Scientist: The target is a rhodanese-related sulfurtransferase from Streptomyces.

Target sequence: MPGDPLSFLTAWYTDQCDGDWEHAYGIRIETLDNPGWSVELDLEETALHGATLDRTETAESAESAERDSWIQAWSDGSVFHLRCGPADLGAAVERFRDFAALHGREGRPS

Starting nanobody, numbered sequentially: DVQLVESGGGLVQAGGSLRLSCAASGFEFSEYNMYWGRQAPGKGREWVSGISSSGLITAYASSVKGRFTISRDNAKNTLYLQMNNLKPEDTALYYCARGEVIPGEPNQKLYWGQGTQVTVSS

Co-folded model of the target and the binder:
């Protein structure tokens, strides 16, 4: 299911694996003591290398009254970063999905 | 019928600002990624900026980053491009485009508007 965050992440990772990339780069997922999640996705030698995203406030879930619901996303062109609340991992990965989609159109005006 | 109608172009001096609008109709605007492109005289059309369907993720060509801001108002079915610190090389016909429903799916053609002219004098 390409729209599901985990399926997308798995497919993207698999697409980068060519016998070399996965030995130098990868994806790192860890928990934060906020609490929350931190995800780093290496962009080097992928189609997204050089694609940046400013660390601006991503909107909190509009329906969340809890202070635990938050997502941050940014990229310096070499690593895509996500940080989020404990229940927000799926929605956070959707930020990367959208980022990858937007940069997949770069240079393709038609 | 899908329609994308750009407006807000004009003649402006270098260092000036313009805000472009793209009025969308004939489709569910909130379900699509949207893009701005431009075509300068004697050149091919180039991608300028994109924004995700929710408005949460934006992307910019390096030549405009820090000067241009893409935004959308899904309640008004309108896409925007705020252009600040304009340069003569920004002179072009600016187009909005409707993107794909499913992000990352290959070979989907964009649907382009008619364009609005931006001319930056030195």
């Amino acid at each position: 299911m390409p729209g599901d965050p985990l399926s997308f992440l798995t497919a993207w990772y698999t697409d980068q694996c060519d016998g070399d990339w996965e030995h130098a780069y990868g994806i790192r997922i860890e928990t934060l003591d906020n609490p929350g999640w931190s995800v780093e996705l290496d962009l080097e030698e992928t189609a997204l290398h050089g694609a940046t995203l400013d660390r601006t406030e991503t909107a909190e879930s509009a329906e969340s009254a809890e202070r635990d619901s938050w997502i941050q996303a940014w990229s310096d062109g070499s690593v895509f970063h996500l940080r989020c609340g404990p229940a927000d991992l799926g929605a956070a990965v959707e930020r990367f999905r959208d980022f990858a989609a937007l940069h997949g159109r770069e240079g393709r005006p038609s | 019928d899908v329609q994308l109608v750009e407006s807000g172009g004009g003649l402006v001096q270098a260092g000036g600002s313009l805000r472009l609008s793209c009025a969308a109709s004939g489709f569910e605007f909130s379900e699509y990624n949207m893009y701005w492109g431009r075509q300068a005289p004697g050149k091919g059309r180039e991608w300028v900026s994109g924004i995700s369907s929710s408005g949460l993720i934006t992307a910019y060509a390096s030549s405009v980053k820090g000067r241009f801001t893409i935004s959308r108002d899904n309640a008004k079915n309108t896409l925007y491009l705020q252009m600040n610190n304009l340069k003569p090389e920004d002179t072009a016909l600016y187009y909005c485009a409707r993107g794909e429903v499913i992000p990352g799916e290959p070979n989907q053609k964009l649907y382009w508007g008619q364009g609005t002219q931006v001319t930056v004098s030195s």

All structures and binding effects here are computed predictions rather than measurements.

What does p.Asn33Leu do in the binder's CDR1?

Colleague: It ranks better and becomes the reference. Both side chains rest against target Leu102, but leucine is probably the better match for that nonpolar partner. Contacts also appear elsewhere: binder Trp47 meets target Arg105, binder Glu100 forms a salt bridge with the same arginine, and binder Pro103 reaches target Arg97.

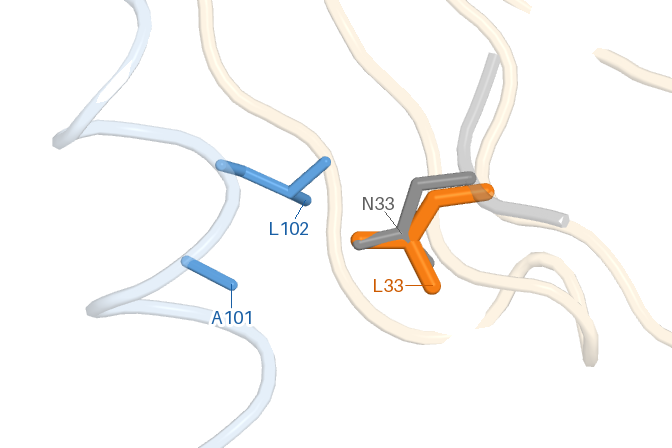
The p.Asn33Leu substitution, with the old side chain in gray, the new one in orange, and target Ala101 and Leu102 in blue. In every panel, a dashed line is a polar contact in that particular model; some don't hold up in repeat predictions, and the text doesn't count them.

Scientist: And p.Tyr35Leu, in the same loop?

Colleague: The predicted effect is negative, so tyrosine stays. Its ring spans target Leu102 and Arg105, whereas leucine only grazes the arginine. The binder shifts and the contacts just gained disappear, suggesting that leucine lacks the reach needed here.

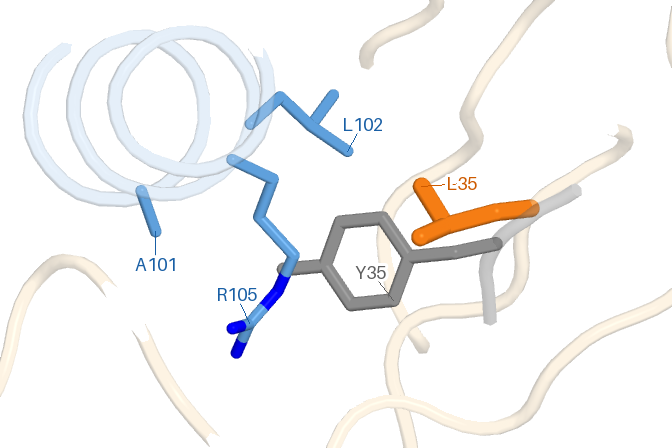
The p.Tyr35Leu substitution beside target Ala101, Leu102 and Arg105.

Scientist: How does p.Ser54Asn fare in CDR2?

Colleague: This design ranks better, and Asn54 joins Leu33 in the reference. Neither serine nor asparagine keeps a consistent contact with the target, so the contacts do not explain the gain.

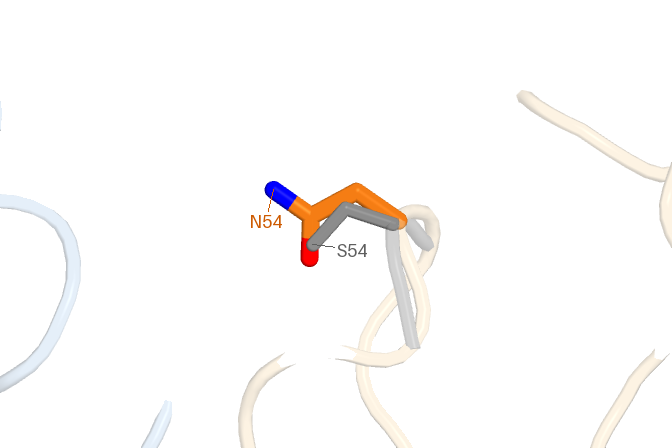
The p.Ser54Asn substitution, with no target residue near enough to draw.

Scientist: What about p.Gln108Val in CDR3?

Colleague: It is predicted to destabilize the complex greatly, and is dropped. Binder Gln108 has a backbone hydrogen bond with target Arg105, while valine lies against target Ala101 in a shifted pose. Binder Ile57 picks up target Leu53, but binder Tyr35 and Leu110 both lose Arg105. The new nonpolar contacts seem a poor exchange for those around the arginine.

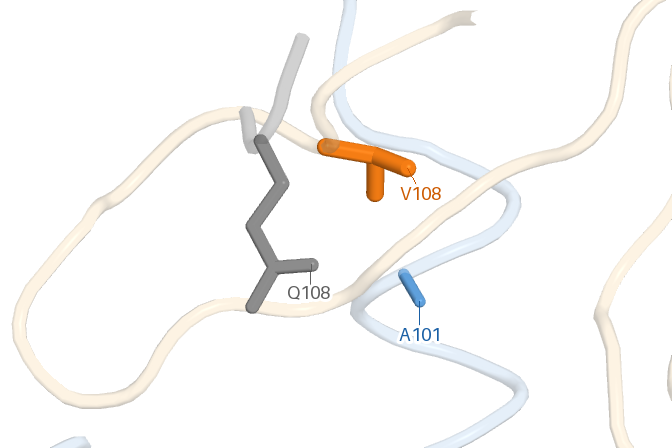
The p.Gln108Val substitution near target Ala101, with the old binder superimposed on the new pose.

Scientist: Further along CDR3, what happens with p.Leu110Trp?

Colleague: It ranks far worse, so leucine remains. Tryptophan still touches target Arg105, and binder Pro103 gains target Ala101, but the backbone hydrogen bond between binder Gln108 and Arg105 is lost. The bulky ring may disturb how the loop fits around the arginine.

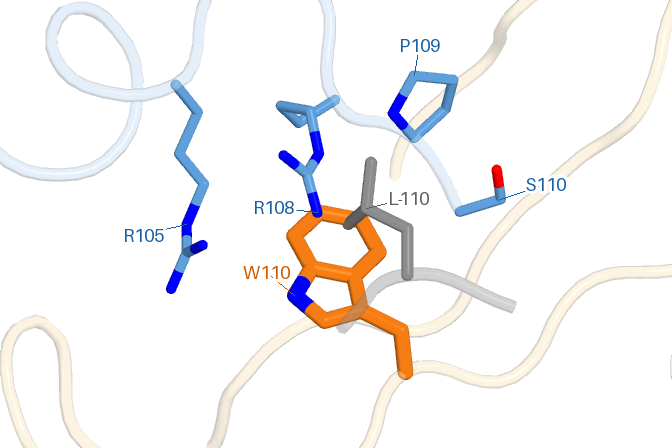
The p.Leu110Trp substitution with target Arg105, Arg108, Pro109 and Ser110.

Scientist: What is the effect of p.Ile102Ser, also in CDR3?

Colleague: The predicted effect is negative, and the reference is unchanged. Isoleucine lies against target Met1, Pro2 and Arg97; serine instead hydrogen-bonds to target Arg97 and Asp98. Such bonds compete with water and may not repay the loss of nonpolar contact.

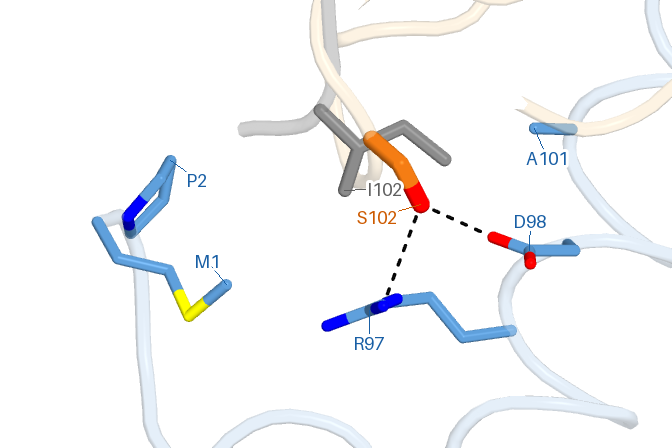
The p.Ile102Ser substitution among target Met1, Pro2, Arg97 and Asp98.

Scientist: And p.Pro106Leu in that loop?

Colleague: It ranks about the same, so the reference keeps proline. Leucine reaches target Gly104 and Arg105 where proline has no lasting contact, and binder Leu110 gains target Pro109. These extra contacts bring no clear predicted benefit.

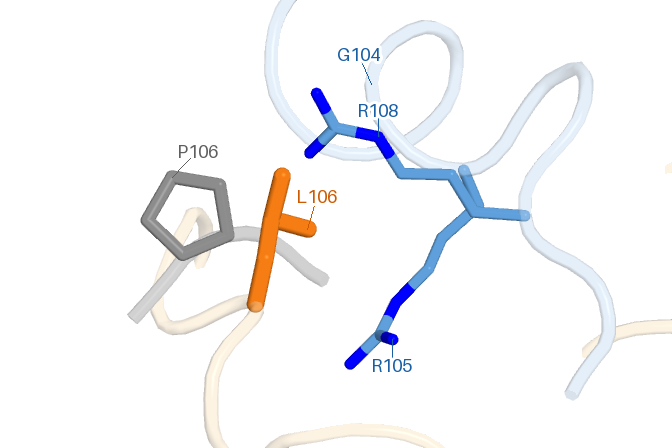
The p.Pro106Leu substitution beside target Gly104, Arg105 and Arg108.

Scientist: How about p.Gly50Arg + p.Gly104Asn, in CDR2 and CDR3?

Colleague: Together they are predicted to destabilize the complex severely, and neither is kept. In the reference, binder Gly50 just brushes target Leu102, and binder Gly104 brushes target Met1. The variant cannot be placed reliably on the target. Arginine may crowd the interface, but this design cannot separate the two substitutions.

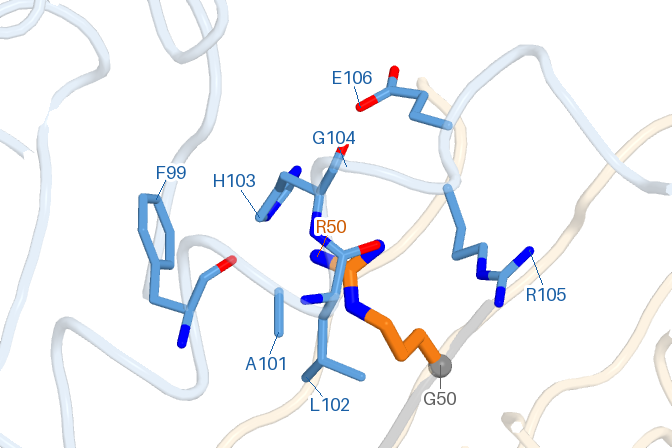
The p.Gly50Arg substitution, overlaid on the reference pose near target Leu102, His103 and Arg105.

Scientist: Back in CDR1, what does p.Tyr35Ile give?

Colleague: A design that ranks far worse and is set aside. Isoleucine holds neither of tyrosine's contacts with target Leu102 and Arg105. Although binder Ile57 gains target Leu53, Arg105 loses its contact with binder Trp47 and its backbone hydrogen bond with binder Gln108. Again, a shorter aliphatic side chain seems unable to replace the ring.

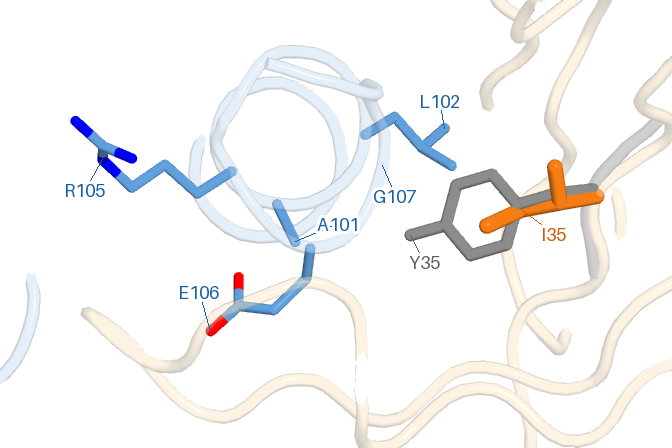
The p.Tyr35Ile substitution with target Leu102, Arg105 and their neighbours.

Scientist: How about p.Leu56Ile + p.Pro106Leu, in CDR2 and CDR3?

Colleague: The pair is predicted to stabilize the complex, and both enter the reference. Binder Ile56 keeps leucine's contact with target Arg95 and adds Thr56 and Thr58 on a target strand. Binder Leu106 again meets target Gly104 and Arg105, now with a backbone hydrogen bond to the arginine, and binder Leu110 gains target Pro109. Since p.Pro106Leu alone is neutral, the gain probably comes from isoleucine's different branching fitting the strand, or from the combination.

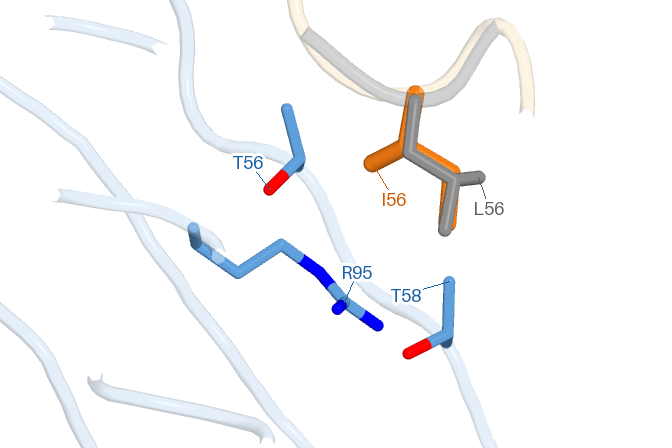
The p.Leu56Ile substitution beside target Thr56, Thr58 and Arg95.

Scientist: What comes of p.Glu100Asp + p.Glu105Gly, both in CDR3?

Colleague: The predicted effect is strongly negative, so both glutamates stay. Aspartate, one methylene shorter, loses binder Glu100's salt bridge to target Arg105, and glycine loses binder Glu105's faint contact with it. Binder Leu106 also stops resting against that arginine, while target Pro109 trades binder Arg45 for Trp47. The missing salt bridge is a plausible cause, but glycine could also loosen the loop.

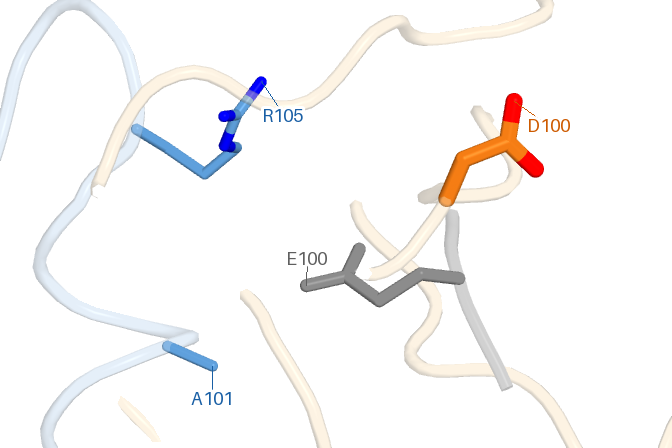
The p.Glu100Asp substitution near target Ala101 and Arg105.

Scientist: What does p.Leu33Ile do in CDR1?

Colleague: It ranks worse and is not carried forward. Leucine sits against target Leu102, which isoleucine hardly reaches. The two are similarly hydrophobic, so shape appears to matter here too.

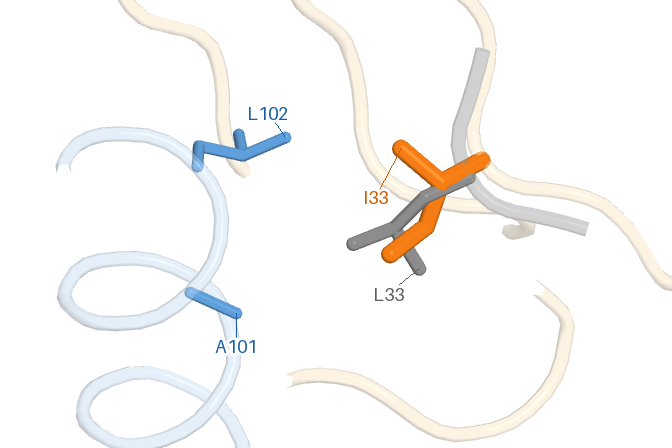
The p.Leu33Ile substitution with target Ala101 and Leu102.

Scientist: And p.Leu33Asn, restoring the starting residue?

Colleague: That ranks far worse, so Leu33 stays. Asparagine still touches target Leu102, but the binder moves. Its Ile57 gains target Leu53, while its Tyr35 loses target Arg105, its Trp47 loses target Glu106, and its Glu100 salt bridge breaks. That bridge also appears when leucine is first introduced, suggesting that Leu33 helps position the wider interface.

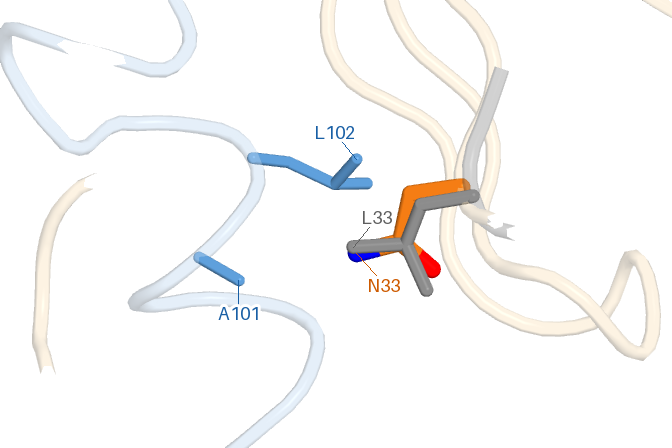
The p.Leu33Asn substitution with target Ala101 and Leu102.

Scientist: How does p.Ser52Met in CDR2 compare?

Colleague: It is predicted to destabilize the complex greatly, and serine is retained. Binder Ser52 sits against target Asp98; with methionine, no dependable binding arrangement emerges. A long nonpolar side chain may fit poorly so close to an acidic helix residue.

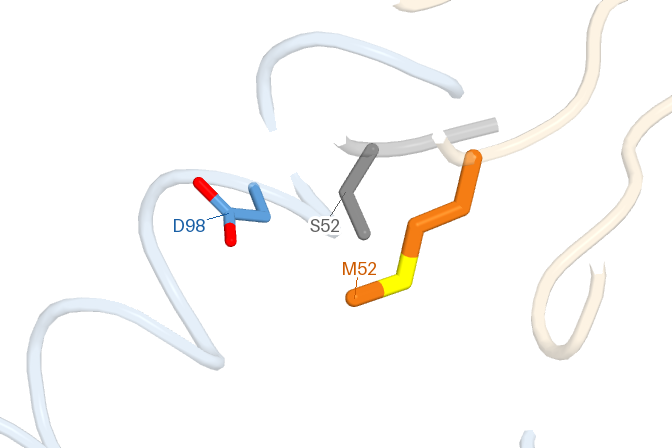
The p.Ser52Met substitution beside target Asp98.

Scientist: What about p.Tyr35Glu in CDR1?

Colleague: The design ranks far worse, leaving the reference as it is. Glutamate touches target Arg105 and forms a salt bridge with it, but gives up target Leu102, and binder Glu100 loses its own bridge. In the altered pose, binder Pro103 gains target Phe8, binder Arg45 leaves target Pro109, and binder Lys65 loses a hydrogen bond to target Thr52. A complementary charge apparently cannot replace tyrosine's broad surface.

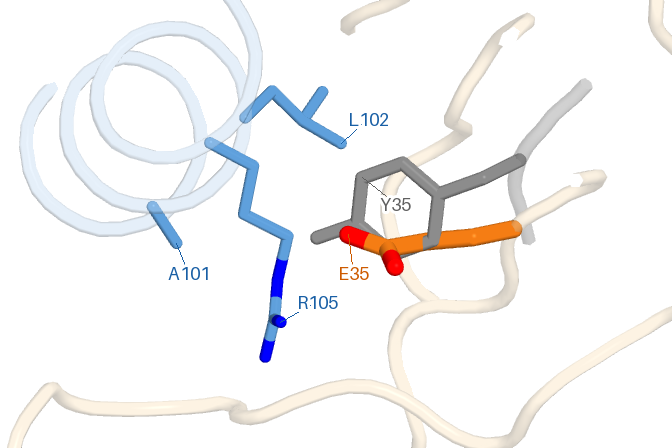
The p.Tyr35Glu substitution near target Ala101, Leu102 and Arg105.

Scientist: What happens with p.Ile57Trp in CDR2?

Colleague: Its predicted effect is strongly negative, so isoleucine stays. Binder Ile57 nestles against Arg95, Asp98, Phe99 and Leu102 on the target helix. The tryptophan variant's position is uncertain, and the ring is probably too large for that site.

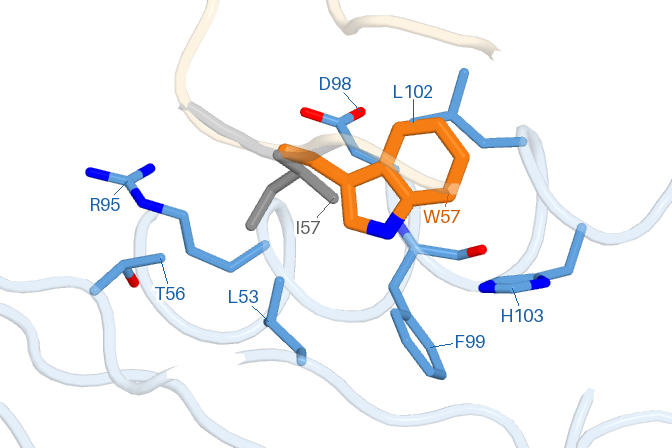
The p.Ile57Trp substitution, overlaid on the reference pose among target Arg95, Asp98, Phe99 and Leu102.

Scientist: And p.Gly50Asp, in the same loop?

Colleague: It ranks far worse and is discarded. Glycine only skims target Leu102, and aspartate leaves the binder without a reliable placement. Both this and the design containing Arg50 are consistent with little room for a side chain, especially a charged one, beside that leucine.

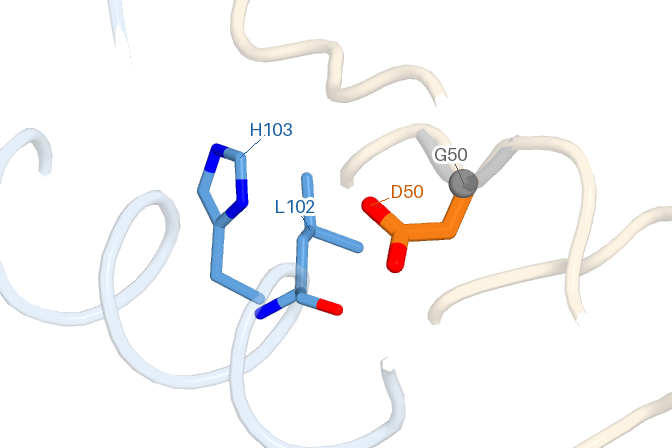
The p.Gly50Asp substitution, overlaid on the reference pose near target Leu102 and His103.

Scientist: Which design is best overall?

Colleague: The one carrying p.Asn33Leu + p.Ser54Asn + p.Leu56Ile + p.Pro106Leu. It ranks far better than the start, and its interface is predicted with confidence.

Final sequence: DVQLVESGGGLVQAGGSLRLSCAASGFEFSEYLMYWGRQAPGKGREWVSGISSNGIITAYASSVKGRFTISRDNAKNTLYLQMNNLKPEDTALYYCARGEVIPGELNQKLYWGQGTQVTVSS

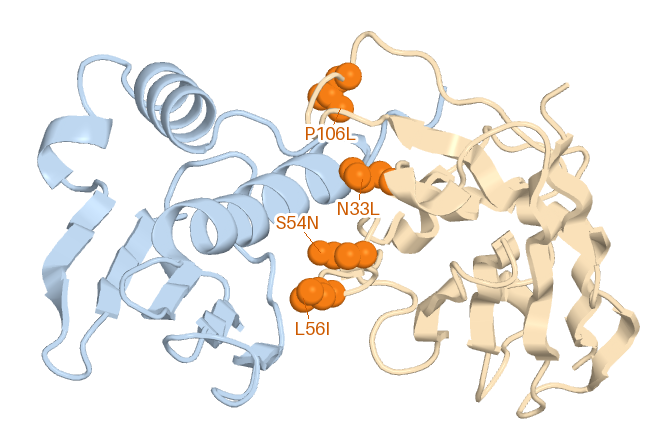
The whole final complex, with the target in pale blue, the binder in pale orange, and side chains that differ from the start as orange spheres.

Scientist: So what does this target want from a binder?

Colleague: The predictions favor closely fitted nonpolar contact around target Leu102, supplied by leucine at binder position 33, tyrosine at 35 and isoleucine at 57. They also favor surrounding target Arg105 with the binder's Tyr35, Trp47 and Leu110, a salt bridge from Glu100 and a backbone hydrogen bond from Gln108. Elsewhere on the binder, Ile56 is favored in combination with Leu106, isoleucine is preferred to serine at 102, and Asn54 helps for reasons the contacts leave open.

They argue for keeping binder Gly50 and Ser52 small, and against tryptophan at 57 or 110 or an aliphatic or acidic replacement for Tyr35. A new contact, even a salt bridge, is not favored when it comes at the cost of the existing network around target Arg105.